# Mutations in an antibody Fv against acylphosphatase

Target, acylphosphatase (residues unprefixed): MAADDPLRNEPLVSVEFEVFGKVQGVYFPKYVRDICQQLGICGWVKNTKSGTILGKMQGPRALVDQMAQWLTNVGSPGSQIDRCEFTNWEGISRLQYKGYVIRF

Starting Fv (heavy chain H:, light chain L:, each numbered sequentially): VH: EVQLVQSGAEVKKPGASVKVSCKASGYDITDYEIHWVRQAPGQGLEWIGYIAPLIGLTTYRRKFQGRVTMTADTSTSTVYMELSSLRSEDTAVYYCARRYGDLLALAYWGQGTLVTVSS VL: DVQVTQSPSSLSASVGDRVTITCRSSQSLEDISLDNDLSWYLHKPGKAPQLLIYEVSNRASGVPDRFSGSGSGTDFTLTISSLQPEDFATYYCQQNYFTVYTFGQGTKVEIK

Backbone model:
């Protein structure tokens, strides 16, 4: 019988992301925080001085992949995403953050 | 104030489907996921799954995978749970529930919807 | 899969008694930093469940201080220091694995 819990066999992963485009001034960090909270992904997000959105997320691979799709293809209303770069992918054994927060 | 108001009781025959609604008020439903929990007579609480209306993501406990579908209509602030291929053991009170703020604990509950499956 | 087992399944008690209910999870989540996602609920027939305790030991708004929670690892306890007439109900613990919710089977607290 397959495991009953939907996330049980997913490895835990950590990844950093940077979103490029017309992505500031459109509540992007709020949407990232709200989605990550609903998915159960921990980490942080912020606006950068160079005009991008930068952050980190940790959680079950399936949920992180869902968030990565949103960061790449959807974004907050009114945003225009040119690209999203993902770096420092790694499997982890422990979460490094509690909840998902907006940094300033 | 946050309120979750569910549709009324249903009586269904085995093999049919039921669709229970949960209308949210007092907040923007895209801000929080909605969980569904049921209790069959003489049994404990059982988590079914959730829907995150903002992105339409659903996650279901595997015993319900293939039989449950959750949807959201943001224009009416309503979430739905549909359970198909009903059996007598699906007779239960079904609840929608929402967490409080940043906590995972389920603080807001609908009033419950009794679904009775009988021939 | 995470399994959550309550003990006892039922108990009989009198008003004023100290009641202790235990909850045991098949997996400690502290190793992956998901500690403290353990909640307790009160449930009466015909009513929606009511949140009592979140994150192991924090009382929800409006919950009397006779209710307390404690524990760590795989073992958790709900204590009612002095049982009141309105406390006769079924109690559930619940643990999260990320967004997956697992309830214990319940503990029915009956008068007498």
């Amino acid at each position: 019988m397959a495991a009953d819990d939907p996330l049980r066999n997913e490895p835990l992963v950590s990844v950093e992301f940077e979103v490029f485009g017309k992505v500031q001034g459109v509540y992007f960090p709020k949407y990232v925080r709200d989605i990550c909270q609903q998915l159960g992904i921990c980490g942080w997000v912020k606006n950068t001085k160079s005009g991008t959105i930068l952050g980190k997320m940790q959680g079950p691979r399936a949920l992180v992949d869902q968030m990565a799709q949103w960061l790449t293809n959807v974004g907050s209303p009114g945003s225009q995403i040119d690209r999203c770069e993902f770096t420092n992918w790694e499997g982890i054994s422990r979460l490094q953050y509690k909840g998902y927060v907006i940094r300033f | 104030e946050v309120q979750l108001v569910q549709s009324g009781a249903e009586v269904k025959k085995p093999g049919a489907s039921v669709k229970v609604s949960c209308k949210a008020s007092g907040y923007d439903i895209t801000d929080y996921e909605i969980h569904w929990v049921r209790q069959a007579p003489g049994q404990g609480l059982e988590w079914i799954g959730y829907i995150a209306p903002l992105i339409g993501l659903t996650t279901y406990r595997r015993k319900f995978q293939g039989r449950v579908t959750m949807t959201a209509d943001t224009s009416t602030s309503t979430v739905y749970m549909e359970l198909s291929s009903l059996r007598s053991e699906d007779t239960a009170v079904y609840y929608c529930a929402r967490r409080y703020g940043d906590l995972l604990a389920l603080a807001y509950w609908g009033q419950g919807t009794l679904v009775t499956v009988s021939s | 899969d995470v399994q959550v087992t309550q003990s006892p399944s039922s108990l009989s008690a009198s008003v004023g008694d100290r009641v202790t209910i235990t909850c045991r999870s098949s997996q400690s989540l502290e190793d992956i930093s998901l500690d403290n996602d353990l909640s307790w609920y009160l449930h009466k027939p015909g009513k929606a469940p009511q949140l009592l305790i979140y994150e192991v030991s924090n009382r929800a708004s409006g919950v009397p201080d006779r209710f307390s929670g404690s524990g760590s690892g795989t073992d958790f306890t709900l204590t009612i220091s002095s049982l009141q007439p309105e406390d006769f109900a079924t109690y559930y613990c619940q643990q999260n694995y990320f967004t997956v919710y697992t309830f214990g089977q319940g503990t029915k607290v009956e008068i007498k």

All structures and effects on binding described here are computed predictions, not measurements.

## H:D31L and H:R99L

H:Asp31 hydrogen-bonds through its backbone to target Gln38 and lies near the like-charged Asp34, while H:Arg99 grazes Gln37 and Gln38. In this model, the mutations appear to leave the Fv far worse at binding. No reliable pose emerges to explain the loss, and the starting design is kept.

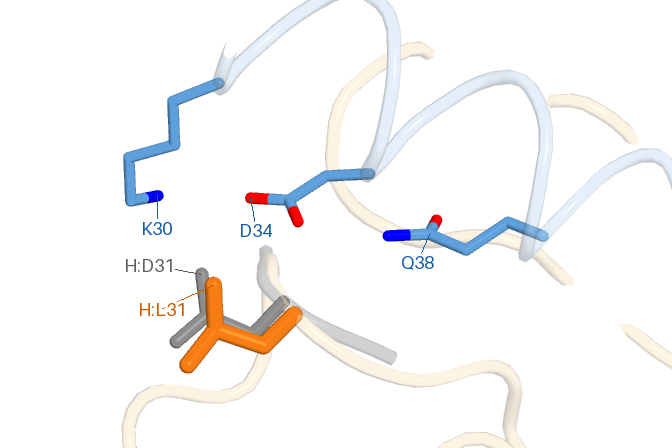
H:D31L overlaid on the earlier pose, with the old side chain gray, the new one orange, and target Lys30, Asp34 and Gln38 blue. These views use one predicted model apiece and draw its polar contacts as dashes; the text goes by what most predictions agree on, which may be fewer bonds.

## H:Y50Q and L:E30L

H:Tyr50 hydrogen-bonds to the backbone of target Gln38, and the L:Glu30 backbone bonds to Arg94. The variant is predicted to bind about as strongly as the starting design and is not adopted. H:Gln50 only brushes Gln38, suggesting that the tyrosine's bond is dispensable. L:Leu30 retains the backbone bond.

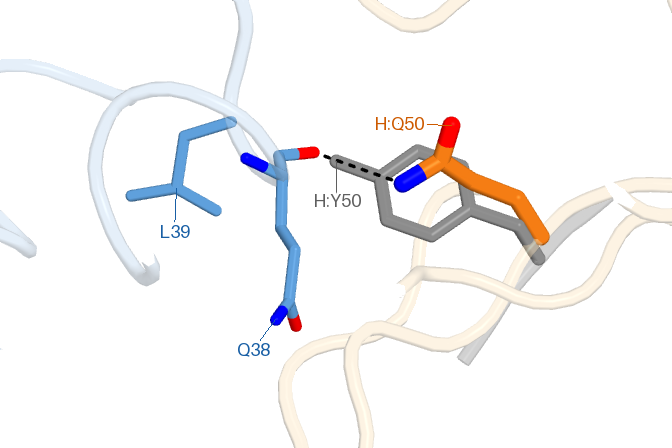
H:Y50Q beside target Gln38 and Leu39.

## H:E33N and L:I32E

H:Glu33 grazes target Gln38, and L:Ile32 rests against Leu12 while pairing backbones with Leu95. Relative to the starting design, predicted binding is far worse. The rejected mutant has no dependable pose, although a carboxylate beside nonpolar Leu12 is a plausible liability.

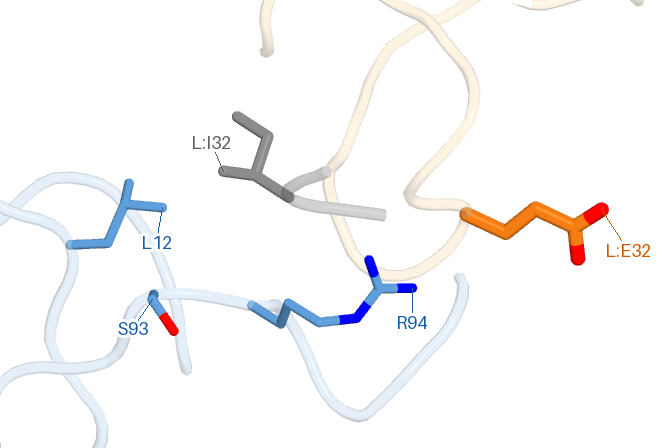
L:I32E overlaid on the earlier pose, with target Leu12, Ser93 and Arg94.

## H:R99L and L:V100I

H:Arg99 makes marginal contact with target Gln37 and Gln38, and L:Val100 lies against Asp5, Pro6 and Leu7. Modelled binding is greatly diminished, and the mutant is discarded. Its pose is uncertain. H:R99L is shared with an earlier loss, but the larger isoleucine may also contribute.

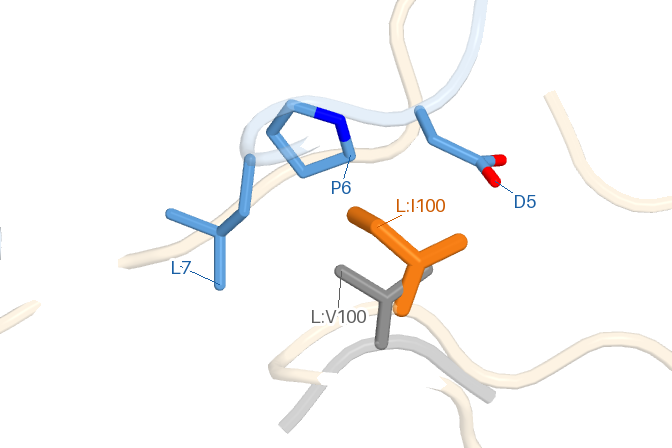
L:V100I overlaid on the earlier pose, with target Asp5, Pro6 and Leu7.

## H:I34L and L:T99V

H:Ile34 has no consistent target contact, while L:Thr99 touches Leu39. In this model, the pair appears to leave binding no better or worse, so the starting design stays. The similarly shaped L:Val99 still meets Leu39, suggesting that the threonine hydroxyl adds little. Elsewhere, new packing against Lys98 may offset lost polar contacts.

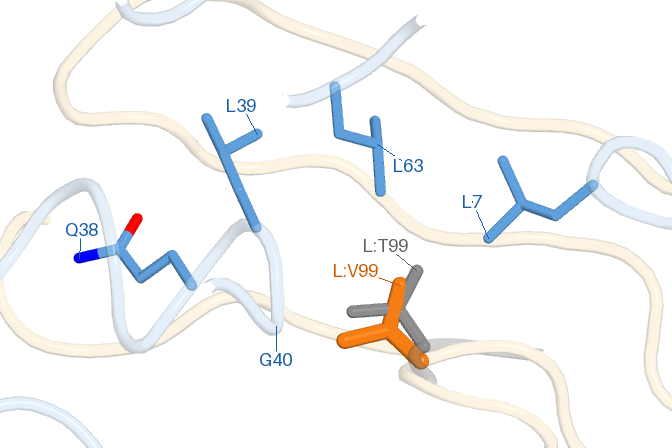
L:T99V among target Leu7, Gln38, Leu39, Gly40 and Leu63.

## H:E33R and H:Y50F

H:Glu33 skims target Gln38, whose backbone hydrogen-bonds with H:Tyr50. The variant is expected to bind far less strongly and is dropped. It cannot be placed with confidence. Because losing the tyrosine's bond is tolerated in another mutant, suspicion falls on the long, charge-reversing arginine, though its effect is not isolated.

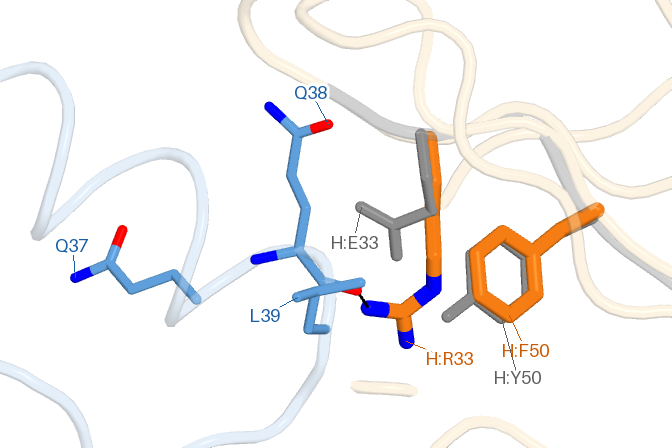
H:E33R and H:Y50F near target Gln37, Gln38 and Leu39.

## H:L57W, L:T99S and L:V100G

H:Leu57 contacts target Leu39 and Gln66, L:Thr99 also meets Leu39, and L:Val100 lies along Asp5 to Leu7. Against the starting design, computed binding is far worse, and the mutations are rejected. No trustworthy pose results. Tryptophan may crowd its site, or glycine may remove needed packing.

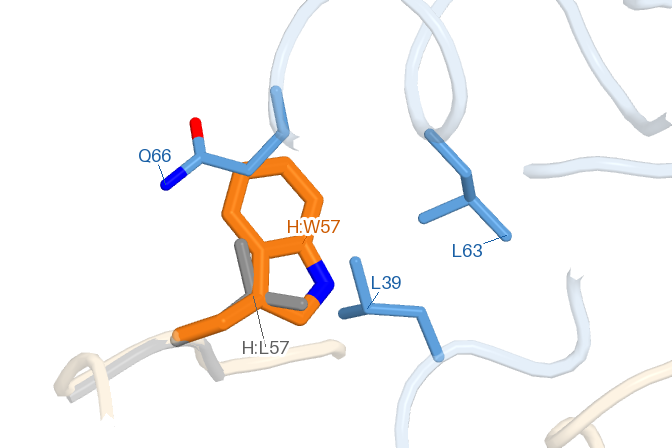
H:L57W with target Leu39, Leu63 and Gln66.

## H:L54I and L:T99N

H:Leu54 sits against the helical target residues Tyr31 and Ile35, and L:Thr99 against Leu39. Predicted binding is enhanced, making this mutant the best design so far. H:Ile54 keeps both partners, while L:Asn99 trades Leu39 packing for a hydrogen bond to the Gln38 backbone. Either the amide's bond or a better fit of the β-branched isoleucine could account for the gain.

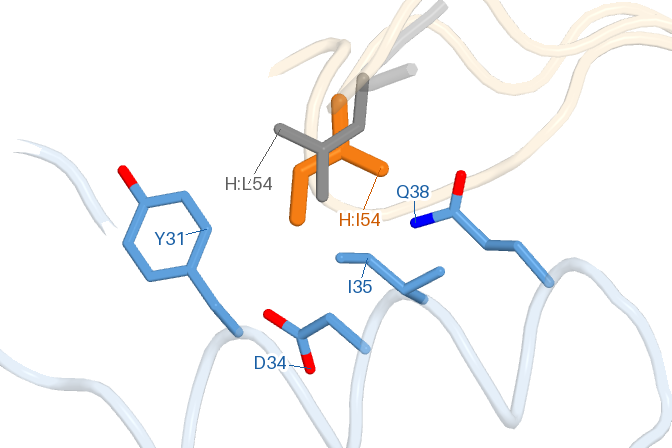
H:L54I beside target Tyr31, Asp34, Ile35 and Gln38.

## H:R99Q, L:D31I and L:Y97A

H:Arg99 brushes target Gln37 and Gln38, the L:Asp31 backbone bonds to Arg94, and L:Tyr97 contacts Leu7. In this model, the mutations appear to make binding far worse, and none is kept. As with each earlier replacement of H:Arg99, the pose is unresolved. Its slight contacts do not explain this, but it may support the shape of CDR-H3.

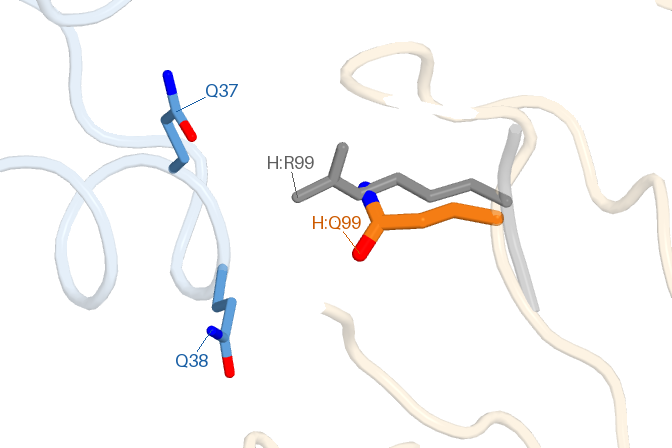
H:R99Q overlaid on the earlier pose, with target Gln37 and Gln38.

## H:L57F and L:S33G

H:Leu57 touches target Leu39 and Gln66, while L:Ser33 hydrogen-bonds to Arg94 and rests on Leu95. The variant is predicted to bind more strongly and becomes the best design so far. H:Phe57 keeps its partners and also reaches Leu63, whereas L:Gly33 has little contact. The phenyl ring plausibly covers this hydrophobic helical patch more fully, although glycine's flexibility may also help.

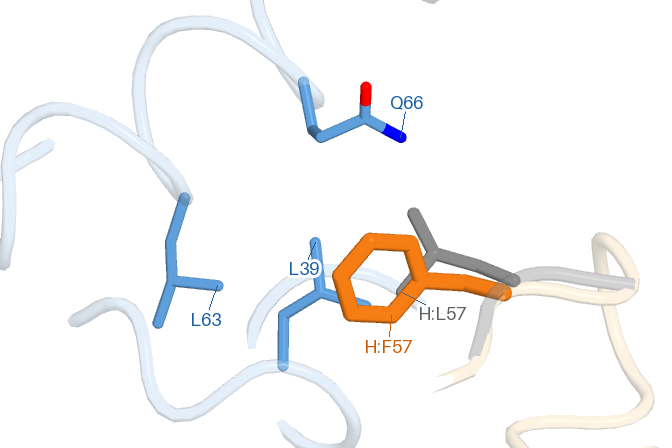
H:L57F with target Leu39, Leu63 and Gln66.

## L:G33A, L:F98L and L:N99F

L:Gly33 grazes target Arg94 and Leu95, L:Phe98 nestles among Leu12, Pro60 and Leu95, and L:Asn99 bonds to the Gln38 backbone. Compared with the best design so far, predicted binding is far worse, and the mutant is discarded. L:Ala33 changes little, but L:Leu98 reaches only Leu12, and L:Phe99 exchanges the hydrogen bond for contact with Gln38 and Gly40. These CDR-L3 losses probably outweigh the new packing.

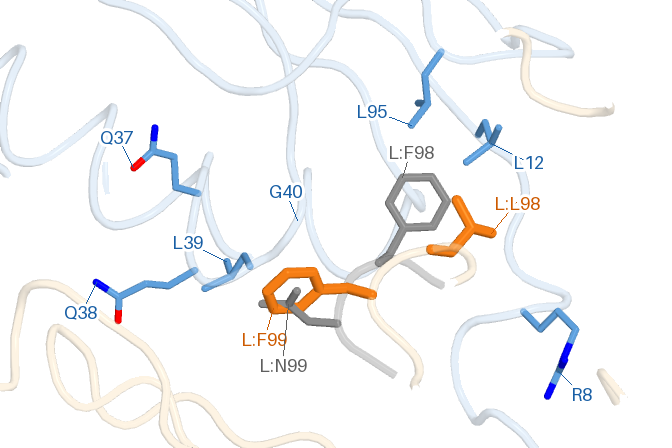
L:F98L and L:N99F with target Leu12, Gln38, Gly40 and Leu95.

## H:T59Y and L:V100K

H:Thr59 and L:Val100 both contact target Pro6, and the valine also meets Leu7. Modelled binding is diminished, so neither mutation is retained. H:Tyr59 finds no stable partner, L:Lys100 only skims Leu7, and H:Arg62 loses its backbone bond to Asp4. The longer side chains seem to loosen the hold on the target's N-terminal segment.

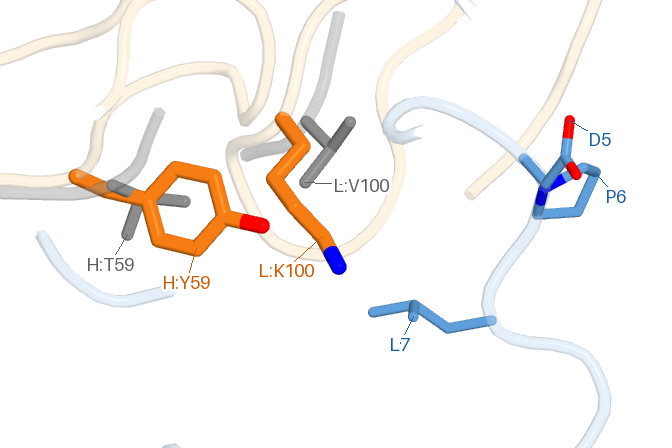
L:V100K and H:T59Y beside target Asp5, Pro6 and Leu7.

## H:E33D, H:L104Y and L:N99T

H:Glu33 now lies against target Gln38, H:Leu104 has no persistent contact, and L:Asn99 bonds to the Gln38 backbone. In this model, binding appears essentially unchanged, and the mutant is not adopted. H:Asp33 and H:Tyr104 just reach Gln38 and Gly40, respectively, and L:Thr99 returns to Leu39. A salt bridge from H:Arg61 to Asp4 may help offset the lost asparagine bond.

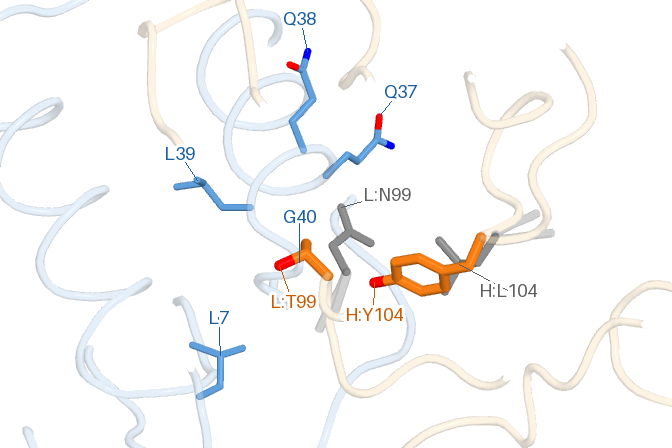
L:N99T and H:L104Y near target Gln38, Leu39 and Gly40.

## H:E33P, H:A52V and H:G56N

H:Glu33 and H:Ala52 both touch target Gln38, while H:Gly56 has no steady partner. The variant is expected to bind more strongly, and all three mutations are carried forward. H:Pro33 and H:Val52 still contact Gln38, and H:Asn56 remains unengaged. H:Ile55 gains contact with Leu39, and H:Asp31 is no longer close to Asp34. Snugger nonpolar packing and less charge repulsion are plausible causes, but no single mutation can be credited.

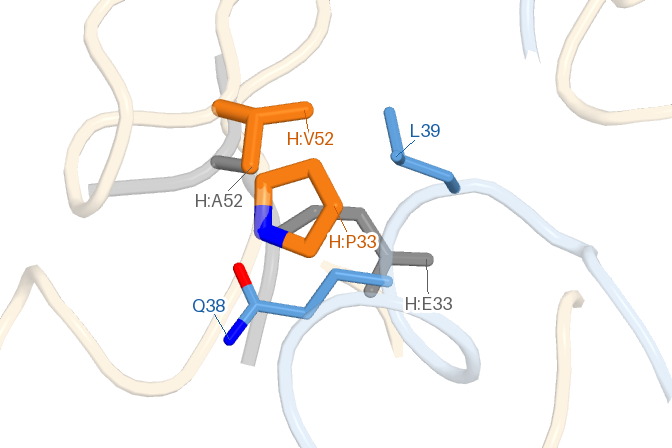
H:A52V and H:E33P beside target Gln38 and Leu39.

## L:I32V, L:G33N and L:D35S

L:Ile32 contacts target Leu12 and the Leu95 backbone, while Lys98 is held by the L:Gly33 backbone and a salt bridge from L:Asp35. Predicted binding is about equivalent to that of the best design so far, which stays. L:Val32 keeps the same contacts. L:Asn33 adds hydrogen bonds to Lys98 and the Leu95 backbone, perhaps compensating for the salt bridge that L:Ser35 cannot form.

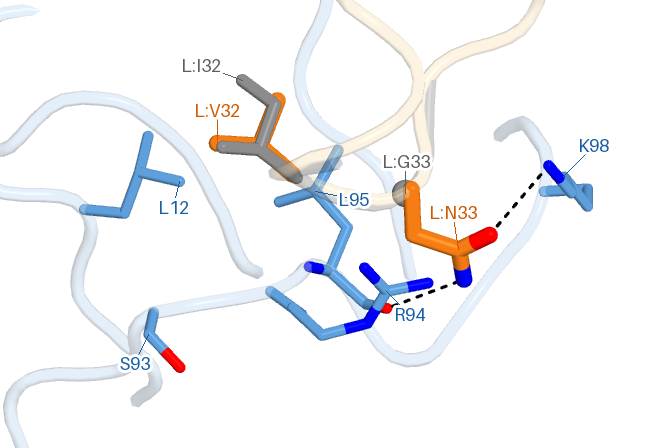
L:I32V and L:G33N with target Leu12, Arg94, Leu95 and Lys98.

## L:E30W and L:G33D

The backbones of L:Glu30 and L:Gly33 hydrogen-bond to target Arg94 and Lys98, respectively. Computed binding is preserved, and the mutant is not taken forward. Both bonds disappear, with L:Trp30 grazing Arg94 and L:Asp33 resting against it. This basic loop seems to accept several arrangements.

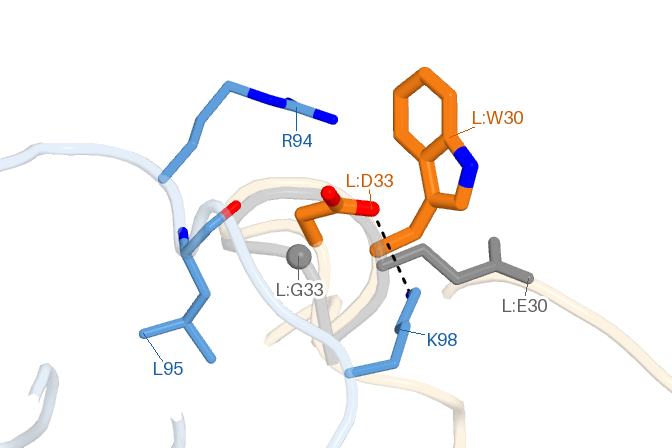
L:G33D and L:E30W near target Arg94, Leu95 and Lys98.

## H:T59Y, L:Y97D and L:F98M

H:Thr59 touches target Pro6, L:Tyr97 meets Leu7, and L:Phe98 contacts Leu12, Pro60 and Leu95. In this model, the mutations appear to weaken binding and are rejected. H:Tyr59 reaches Pro6 and Leu7, and L:Asp97 trades Leu7 for a salt bridge to Arg8. However, L:Met98 loses Leu95, and heavy-chain framework packing against Asp4 to Pro6 is lost, which probably costs more than the new contacts provide.

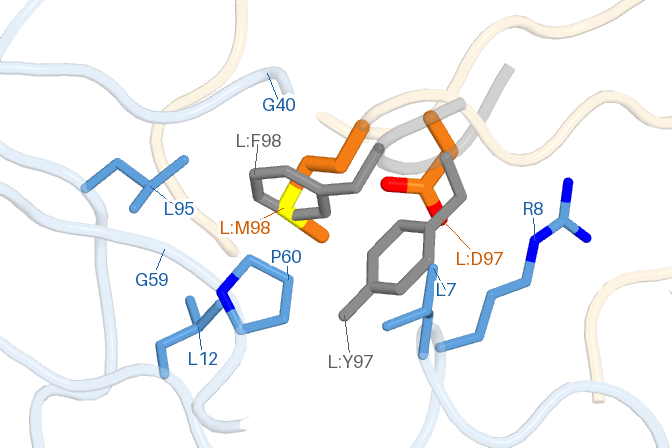
L:F98M and L:Y97D with target Leu7, Arg8, Leu12, Pro60 and Leu95.

## Final design

The best design overall carries H:E33P, H:A52V, H:L54I, H:G56N, H:L57F, L:S33G and L:T99N. It is predicted to bind far better than the starting Fv, with a confidently modelled interface.

Final sequence: VH: EVQLVQSGAEVKKPGASVKVSCKASGYDITDYPIHWVRQAPGQGLEWIGYIVPIINFTTYRRKFQGRVTMTADTSTSTVYMELSSLRSEDTAVYYCARRYGDLLALAYWGQGTLVTVSS VL: DVQVTQSPSSLSASVGDRVTITCRSSQSLEDIGLDNDLSWYLHKPGKAPQLLIYEVSNRASGVPDRFSGSGSGTDFTLTISSLQPEDFATYYCQQNYFNVYTFGQGTKVEIK

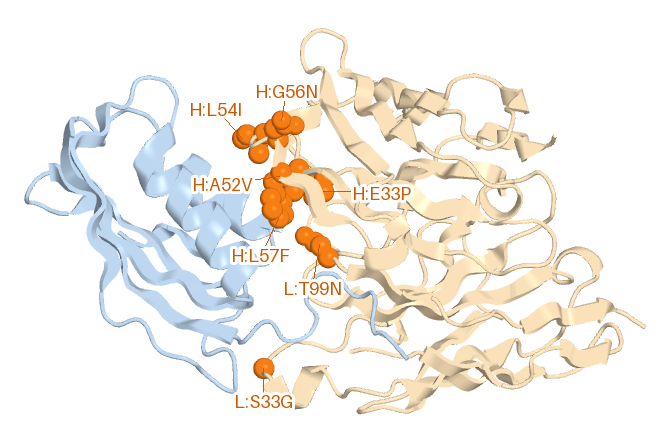
The final complex, with the target pale blue, the Fv pale orange, and side chains that differ from the start as orange spheres.

## What the predictions favor

On the target's helices, the predictions favor compact nonpolar residues beside Gln38 (H:Pro33 and H:Val52), branched aliphatics over Ile35 (H:Ile54 and H:Ile55), and a phenyl ring across Leu39 and Leu63 (H:Phe57). Gln38 also takes hydrogen bonds from the CDR-H1 backbone and L:Asn99, where threonine can be tolerated.

Elsewhere, they favor aromatic L:Phe98 against Leu12, Pro60 and Leu95, an aliphatic residue at L:32, and the small branched H:Thr59 and L:Val100 beside Pro6, where the framework also holds the N-terminal segment. L:30 and L:33 appear comparatively permissive.

The predictions disfavor replacing H:Arg99, L:Phe98 or L:Val100, and introducing arginine or asparagine at H:33, tryptophan at H:57, tyrosine at H:59, glutamate at L:32 or phenylalanine at L:99. Each preference is inferred from mutations made in combination.